Mutations at a minibinder interface on a Rieske (2Fe-2S) protein

The most distinctive residue of this site is a tryptophan, a broad aromatic surface on a strand of the target, with an arginine close by in the same strand. The target is a Rieske (2Fe-2S) protein from Pseudonocardiaceae, a member of a family that carries an iron-sulfur cluster. The binder is a 92-residue helical minibinder. All structures and outcomes here were computed, not measured; "binding" below always means a prediction.

Target sequence: MVLVPLGDGAGASAWVVTAPDGRDVAVFRLDDGSLRAVQAACPHRAGPLAEGRLLQAGDGAADATIMCPSHWYRFSLETGRNMTMPGDGLACYPVVDHDGVPHAELPPPPVPSSWSERLRAHARGDV
Starting design: GATKEEAINLLKVEREMFQAFLKDIENGKGEAPGNNPPLLYLVRVLSEVNPEVAKEVLEVYEEMSKVKKISKEQLKRFIEIFDRLIKKLEAQ

In silico complex, binder last:
């Protein structure tokens, strides 16, 4: 388990933090002050999710939802589910308090088994 | 196979997008880009469930693709259209 401190976003409602292993985490602050942490790259074509449109109850959304700015795919920030079509969802990371500071709990990074797999992992933004 | 429930849920997800764009414009926080239209998966699903509804949704997407920015008036109309289409499928 890798703990990644999330910071305070300097007042922003969305920002990116980078894990020690190079994985980027998108962080979203909801209207109630709670945080959500997910993979920063859209699963479709690596669009920058932290630059997307956050939808919440005040927007009529049942789940807190992130709309990717590239192709408008919508994902639940609660479950990671792709809400626009069948397909890959988002990795969602639990947000935990560690010494009074919010952190995301990331799984250990995948260990690439071959050169071709390492290249594909880099293209997806996984390592 | 596509189901009526899936079609209804997809229409609701698209309506949420229009509602969010309208809210942004009303609050002075942004624009609703038009000429990068959403994926047509919804139209494919609707074509199996109710082709008339699919045609109406396609016309909305075509109207969106003709403008750089979707106006507040267009967004209100799109929301009303999607409200009606959801009700039509729910009654089917």
């Amino acid at each position: 388990m890798v703990l990644v401190p999330l910071g305070d976003g300097a007042g922003a409602s969305a920002w990116v933090v980078t894990a020690p292993d190079g994985r980027d985490v998108a962080v979203f602050r909801l209207d109630d002050g709670s945080l959500r942490a997910v993979q920063a790259a859209c699963p479709h074509r690596a669009g920058p999710l932290a630059e997307g449109r956050l939808l919440q109850a005040g927007d009529g959304a049942a789940d807190a939802t992130i709309m990717c700015p590239s192709h408008w795919y919508r994902f639940s920030l609660e479950t990671g589910r792709n809400m626009t079509m069948p397909g890959d969802g988002l990795a969602c990371y639990p947000v935990v308090d560690h010494d009074g500071v919010p952190h995301a709990e990331l799984p250990p990074p995948p260990v690439p088994s071959s050169w071709s797999e390492r290249l594909r992992a880099h293209a997806r933004g996984d390592v | 196979g596509a189901t009526k429930e899936e079609a209804i849920n997809l229409l609701k997800v698209e309506r949420e997008m229009f509602q969010a764009f309208l809210k942004d414009i009303e609050n002075g926080k942004g624009e609703a880009p038009g000429n990068n239209p959403p994926l047509l998966y919804l139209v494919r699903v609707l074509s199996e469930v109710n082709p008339e509804v699919a045609k109406e949704v396609l016309e909305v997407y075509e109207e969106m693709s003709k403008v750089k920015k979707i106006s507040k008036e267009q967004l209100k109309r799109f929301i009303e259209i999607f409200d009606r289409l959801i009700k039509k499928l729910e009654a089917q």

The tryptophan is target Trp72. In the starting model, binder residues Met17 and Phe21 (helix 1), Pro33 (loop), Pro38 (helix 2) and Met64 (helix 3) all lay against it. Around this nonpolar center were charged pairs: binder Glu14 with target Arg74, Lys23 with Asp59, and Asp24 with Arg53. At one edge, binder Tyr41 covered target Met85 and Pro86. Each mutant below was compared with the running best, which at first was this starting design.

1. The first mutation was Phe21Leu, in the middle of helix 1. The mutant underperformed the running best in silico, and the starting design was kept. Phe21 had rested on target Met67 and Trp72. With leucine, the modelled complex was too uncertain for its contacts to be read. Leucine is also nonpolar but lacks the aromatic ring, so a loss of contact area may have contributed.

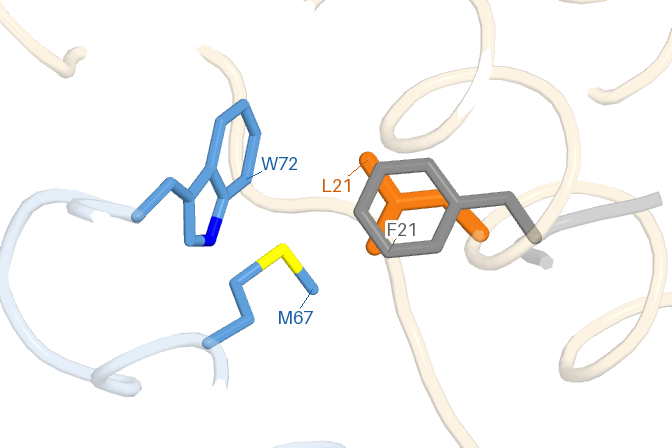
Close-up of Phe21Leu near target Met67 and Trp72, with the old side chain in gray, the new one in orange and the target's residues in blue. Only one of the repeated predictions is pictured each time, with dashes for its possible hydrogen bonds; the description keeps to bonds found in a majority of the models.

2. Two mutations were made together: Glu14Trp in helix 1 and Gly34Pro in the loop after it. This mutant was favored by the calculation and became the running best, carrying both changes forward. Glu14 had formed a salt bridge with target Arg74; Trp14 instead lay against Trp72 and Thr84. Binder Glu16 now paired with Arg74, so that arginine still had an acidic partner, which may have helped. Position 34 had no lasting target contact before or after, and the two mutations were not separated.

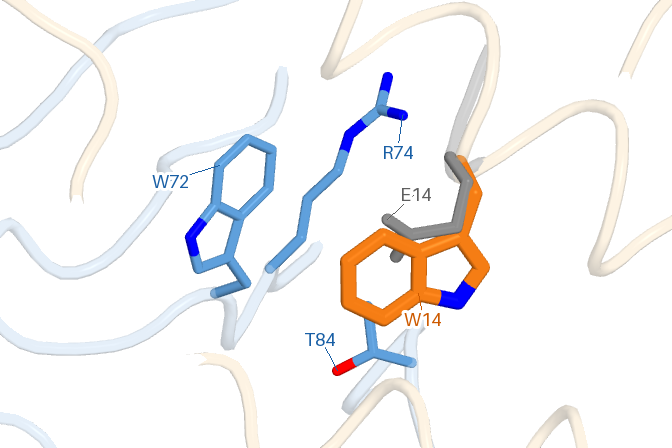
Close-up of Glu14Trp with target Trp72, Arg74 and Thr84.

3. Ala20Tyr in helix 1 was combined with Tyr41His in helix 2. Predicted binding was greatly reduced, and the running best stayed in place. Ala20 had sat against target Leu55, and Tyr41 against Met85 and Pro86. The mutant gave no reliable view of either new side chain. Tyrosine is far larger than alanine and may not have fitted at position 20, but the loss cannot be assigned to one mutation.

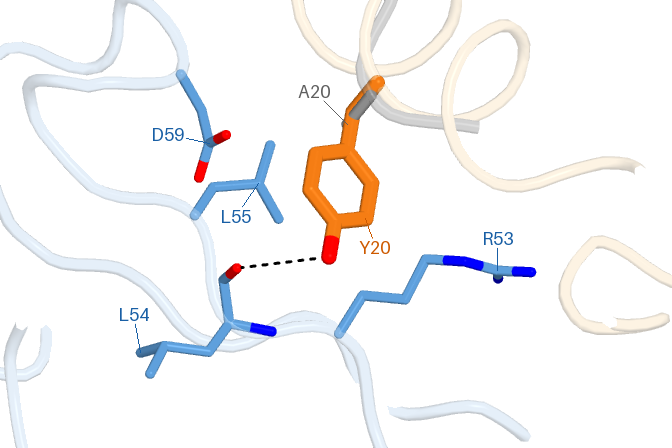
Close-up of Ala20Tyr with target Arg53, Leu54, Leu55 and Asp59.

4. The next mutant paired Lys23Arg in helix 1 with Pro38Ala at the start of helix 2. It was disfavored by the calculation, and neither change was kept. Lys23 had made a salt bridge with target Asp59, while Pro38 had touched Trp72 and Tyr73. The new contacts could not be read with confidence. Arginine keeps the positive charge, whereas alanine offers less nonpolar surface than proline; the smaller residue is a possible cause, not an established one.

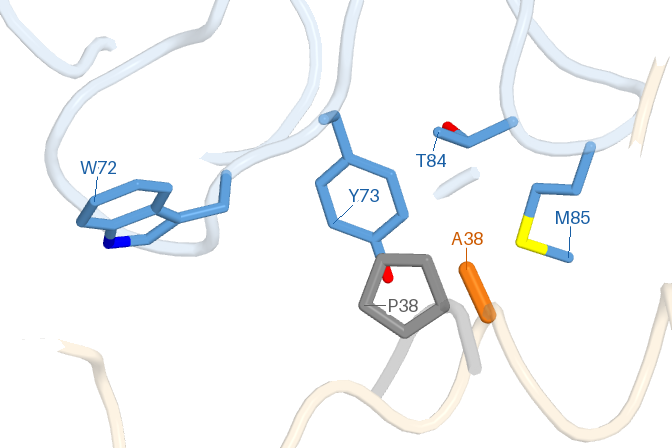
Close-up of Pro38Ala with target Trp72, Tyr73, Thr84 and Met85.

5. Phe21Leu was tried again, now beside Trp14 and Pro34 and together with Lys88Glu in helix 4. This time predicted binding was improved, and both mutations joined the running best. Leu21 kept the contacts with target Met67 and Trp72 and added one with Arg53. Elsewhere, Pro34 came to rest on His71 and Trp72, while binder Phe18, Ala32 and Pro33 lost contacts with Trp72. Residue 88 had no lasting target contact in either form. Leucine's different result may reflect the altered surroundings, but Lys88Glu could also have contributed.

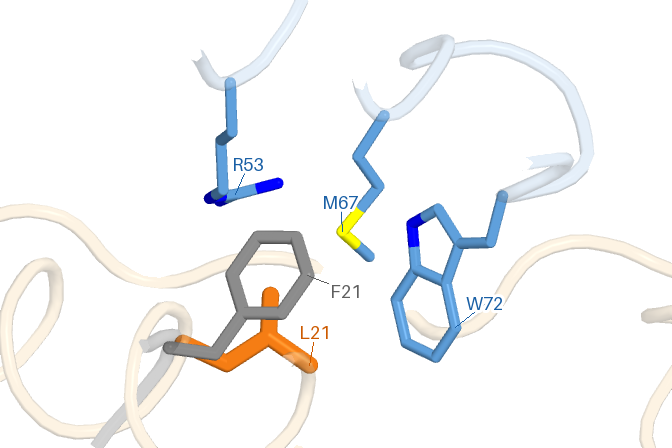
Close-up of Phe21Leu, in the design carrying Trp14 and Pro34, with target Arg53, Met67 and Trp72.

6. Glu16Tyr in helix 1 and Pro37Tyr at the start of helix 2 were introduced together. The pair underperformed by a wide margin in silico, leaving the running best unchanged. Glu16 had held target Arg74 through a salt bridge, and Pro37 had only light contact with His71 and Trp72. No dependable arrangement of the two tyrosines emerged. Tyrosine cannot supply glutamate's negative charge, a plausible part of the loss, though the second mutation clouds the reading.

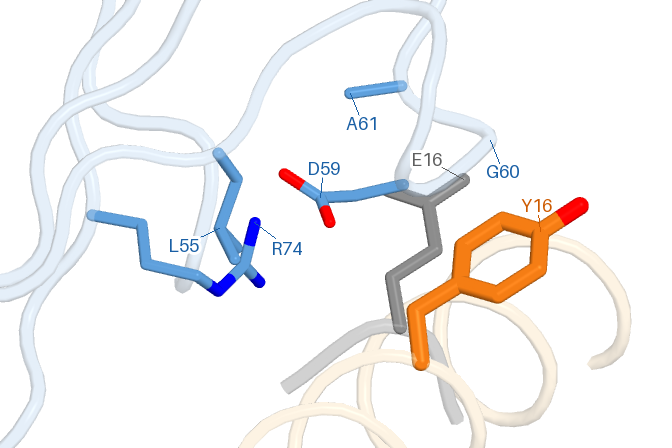
Close-up of Glu16Tyr with target Leu55, Asp59, Gly60, Ala61 and Arg74.

7. Val13Leu, in helix 1, was tested alone. The mutant was disfavored by the calculation, and valine was retained. The backbone of residue 13 kept its hydrogen bond to target Arg74, and the leucine side chain even touched Arg74 and Met83. Meanwhile, binder Met17 lost its contact with Thr84. More contact at one position therefore did not mean a better prediction; the larger side chain may have disturbed its neighbors slightly.

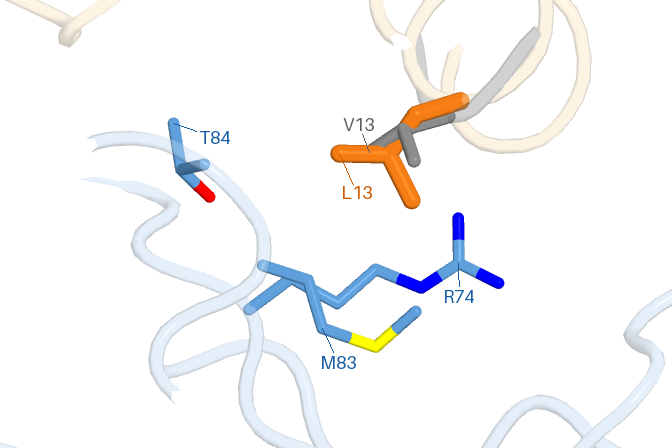
Close-up of Val13Leu with target Arg74, Met83 and Thr84.

8. Pro38Asp, at the start of helix 2, was also a single mutation. Predicted binding was strongly reduced, and Pro38 remained. The proline had been in contact with target Trp72, Tyr73 and Thr84, a largely aromatic setting. The aspartate could not be placed reliably. A charged side chain is poorly suited to replace a nonpolar one against aromatic rings, which probably explains at least part of the drop.

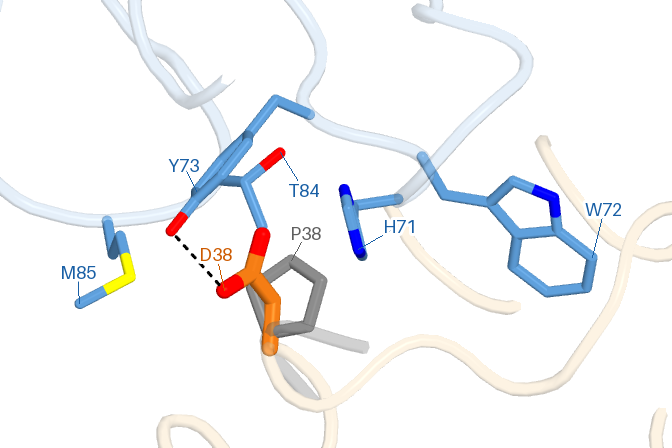
Close-up of Pro38Asp with target His71, Trp72, Tyr73, Thr84 and Met85.

9. Gly30Asn changed one residue in the loop between helices 1 and 2. The mutant outperformed the running best by a wide margin in silico and replaced it. Neither glycine nor asparagine had a lasting contact with the target, and no other contact changed notably, so the interface does not explain the gain. Glycine is the most flexible residue, and asparagine may have steadied the loop, but that remains a guess.

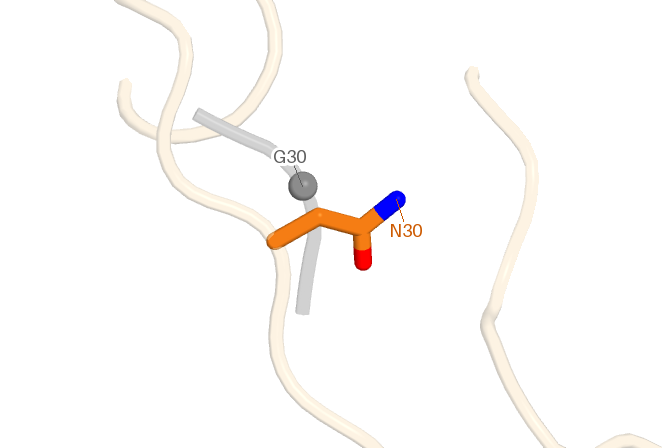
Close-up of Gly30Asn, where no target residue is close enough to be drawn.

10. Glu31Leu, in the same loop, was combined with Tyr41Lys in helix 2. The calculation strongly disfavored this mutant, and Asn30 was carried on without either change. Glu31 had formed a salt bridge with target Arg53; Leu31 turned to Trp72 instead. Tyr41 had covered Met85 and Pro86, whereas Lys41 kept only Met85 and gained a hydrogen bond to Tyr73. Replacing an aromatic ring with a charged chain may have weakened this nonpolar edge, but the effects of the two mutations were not separated.

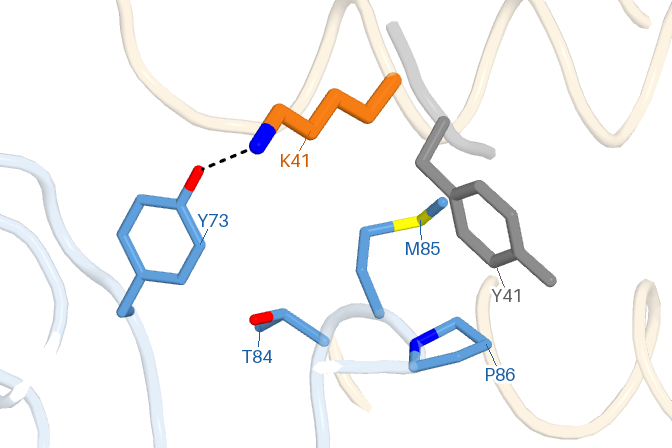
Close-up of Tyr41Lys with target Tyr73, Thr84, Met85 and Pro86.

11. Glu16Asn in helix 1 was joined by Ile70Phe in a loop farther along the binder. Predicted binding was much reduced, and the running best kept Glu16 and Ile70. Asn16 formed hydrogen bonds to target Arg74 and to the backbone of Asp59, but the salt bridge with Arg74 was gone. Phe70 still lay against Trp72, as Ile70 had. Losing the negative charge opposite an arginine is a reasonable suspect, though Ile70Phe may share the blame.

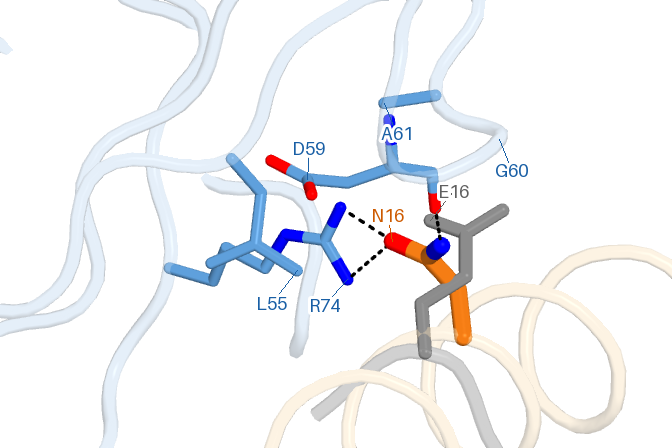
Close-up of Glu16Asn with target Leu55, Asp59, Gly60, Ala61 and Arg74.

12. Met17Lys put a charged residue into the middle of helix 1. On its own, this mutation underperformed severely in silico, so methionine stayed. Met17 had spanned target Met67, Trp72, Arg74 and Thr84, more of the site than most binder residues reached. The lysine had no trustworthy placement. Its positive charge suits neither the nonpolar surface nor the nearby arginine, which likely accounts for much of the loss.

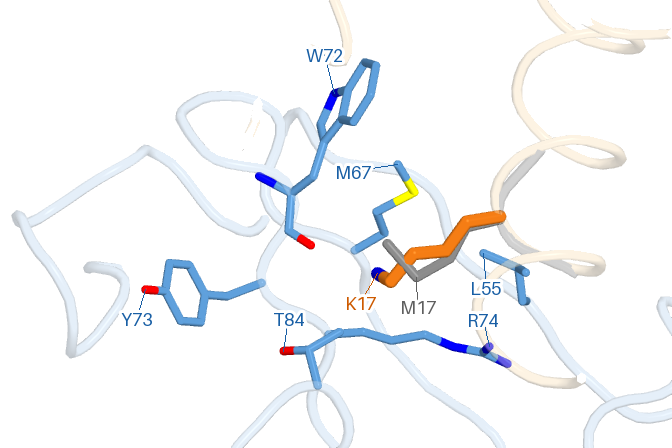
Close-up of Met17Lys, with the mutant laid onto the earlier design's pose, and target Leu55, Met67, Trp72, Tyr73, Arg74 and Thr84.

13. Ala32Leu was a single mutation in the loop leading to helix 2. The mutant was disfavored by the calculation, and the running best was retained. Ala32 had only grazed target Trp72, and Leu32 settled on nothing in the target. Around it, Pro34 lost His71 and Trp72, Glu31 lost its salt bridge with Arg53, and Phe18 gained Trp72. The bulkier side chain may have shifted the loop.

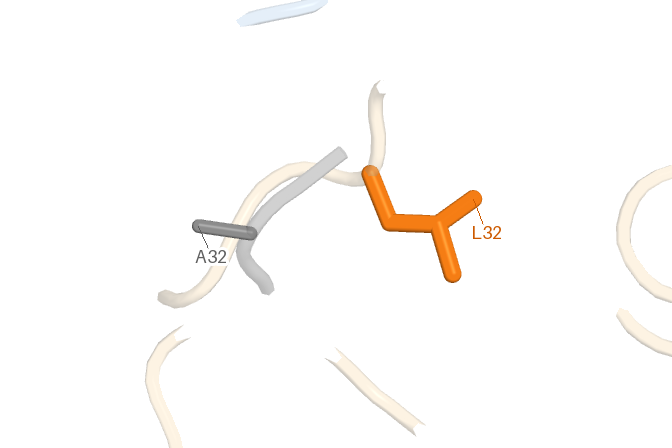
Close-up of Ala32Leu, with the old binder laid onto the new pose and no target residue close enough to be drawn.

14. Pro37Lys, at the start of helix 2, was likewise tested alone. Predicted binding was greatly reduced, and Pro37 was kept. The proline's own contacts with target His71 and Trp72 had been slight, and Lys37 had no lasting ones. The wider change was larger: Pro34 lost His71, Pro38 lost Trp72, and Glu31 lost Arg53, while Asn35 gained His71. Exchanging a rigid nonpolar residue for a flexible charged one may have unsettled this segment.

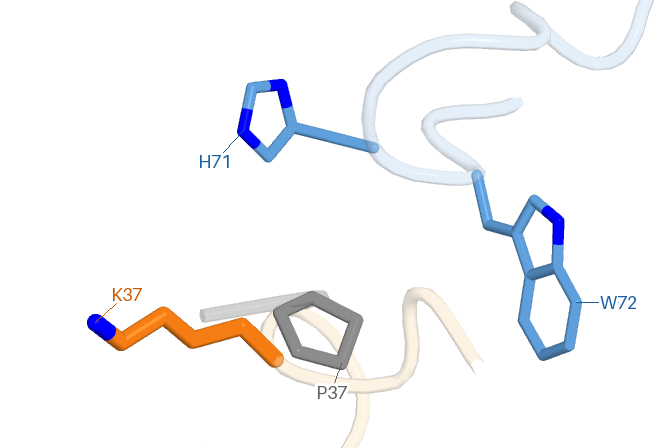
Close-up of Pro37Lys with target His71 and Trp72.

15. Leu21Ile in helix 1 was paired with Met64Arg in helix 3. Together they underperformed by a wide margin in silico, and neither was adopted. Ile21 retained target Met67 and Trp72 but lost Arg53. Met64 had rested on Trp72, while Arg64 had no lasting target contact. Binder Pro38 also lost Thr84 and Met85. Replacing nonpolar methionine with a charged residue may have cost support at the tryptophan, but Leu21Ile was not tested separately.

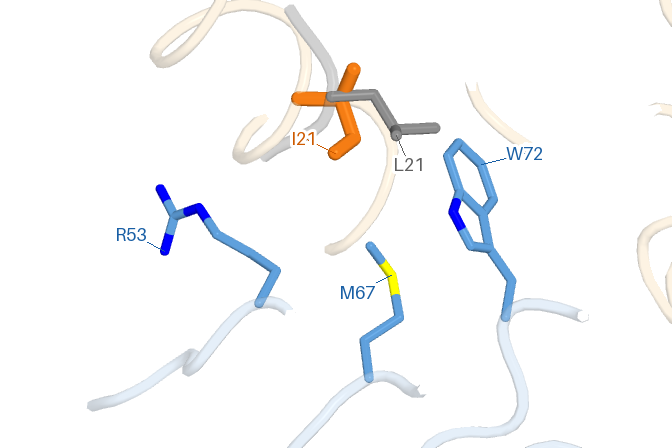
Close-up of Leu21Ile with target Arg53, Met67 and Trp72.

16. Glu31Ile returned to the loop position next to Asn30, this time as a single mutation. The mutant was favored by the calculation and became the running best. Glu31 had paired with target Arg53; Ile31 lay against Trp72. The backbone of Ala20 gained a hydrogen bond to Arg53, and the side chain of Lys23 gained one to the backbone of Gly58. A nonpolar side chain suits the tryptophan, which may have outweighed the lost salt bridge.

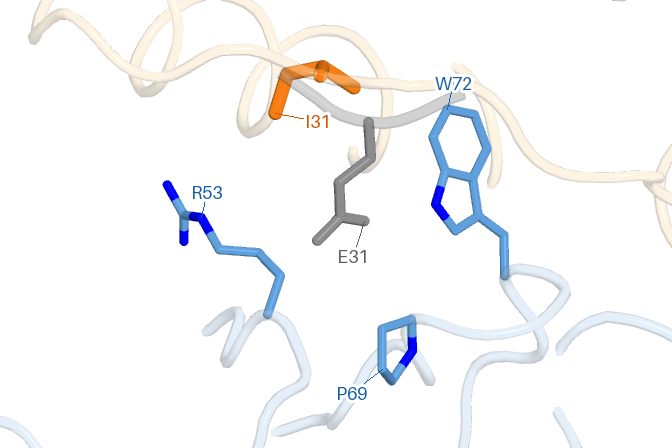
Close-up of Glu31Ile with target Arg53, Pro69 and Trp72.

17. Glu16Arg in helix 1 was combined with Pro38Gln in helix 2. Predicted binding fell sharply, and the running best was unchanged. Glu16 had formed its salt bridge with target Arg74, and Pro38 had touched Tyr73 and Thr84. Neither replacement could be positioned with confidence. Arg16 would set one positive charge near another, a likely penalty, although Pro38Gln could have added to it.

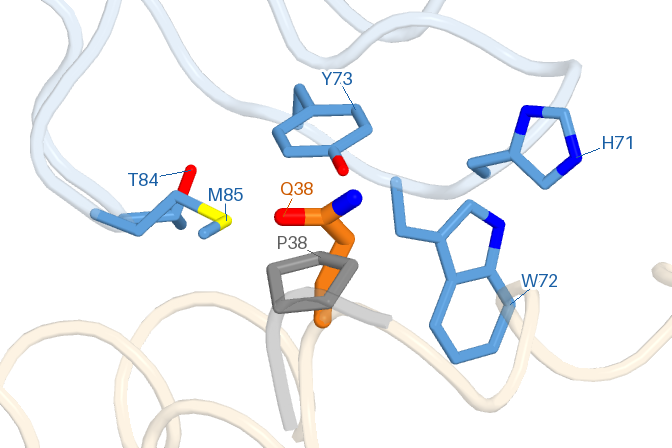
Close-up of Pro38Gln, with the mutant laid onto the earlier design's pose, and target His71, Trp72, Tyr73, Thr84 and Met85.

The overall best was therefore the Glu31Ile mutant, which carried Glu14Trp, Phe21Leu, Gly30Asn, Glu31Ile, Gly34Pro and Lys88Glu. It far outperformed the starting design in silico, and its interface was modelled with confidence.

Final design: GATKEEAINLLKVWREMFQALLKDIENGKNIAPPNNPPLLYLVRVLSEVNPEVAKEVLEVYEEMSKVKKISKEQLKRFIEIFDRLIKELEAQ

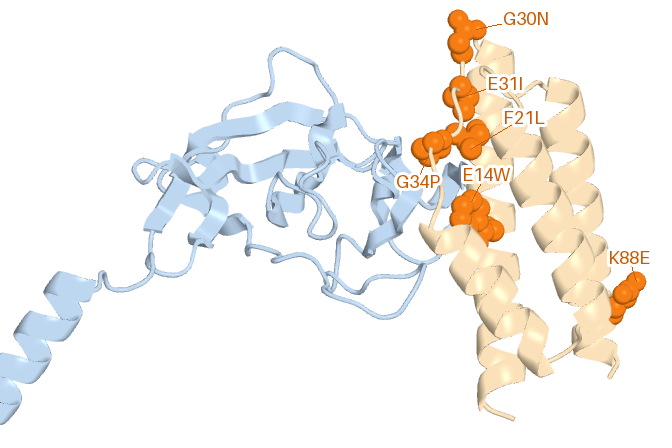
The whole final complex, with the target in pale blue, the binder in pale orange and the side chains that differ from the start shown as orange spheres.

What this target wants from a binder, as far as the predictions go, is a nonpolar cover over Trp72 with charges matched around it. In the final model, binder Trp14, Met17, Leu21, Ile31, Pro34 and Met64 all touched that tryptophan. The predictions favor keeping Met17, since lysine alone was very costly there, and a nonpolar residue at 31, where isoleucine alone helped. Position 21 depends on its setting: leucine lost in the starting design but was part of a winning pair later.

Near target Arg74, the predictions favor an acidic residue at position 16. Tyrosine, asparagine and arginine all accompanied large losses, though each came with a second mutation. Lys23 facing Asp59 and Asp24 facing Arg53 are matched charges worth keeping, although Asp24 was never varied and Lys23 was varied only within a pair.

At helix 2, proline is favored at both 37 and 38: Pro37Lys and Pro38Asp were each very costly alone. Tyr41 appears to suit Met85 and Pro86, since histidine and lysine both appeared in much weaker pairs. Small residues look preferable at 20 and 32, and valine at 13; the evidence for Ala20 comes from a pair.

The predictions advise against placing charge on the nonpolar surface, positive charge beside Arg74, or extra bulk where the fit is already close. They also caution against judging by contacts alone. Val13Leu added contacts and lost, while Gly30Asn added none and brought a large predicted gain, so loop positions away from the target deserve testing too.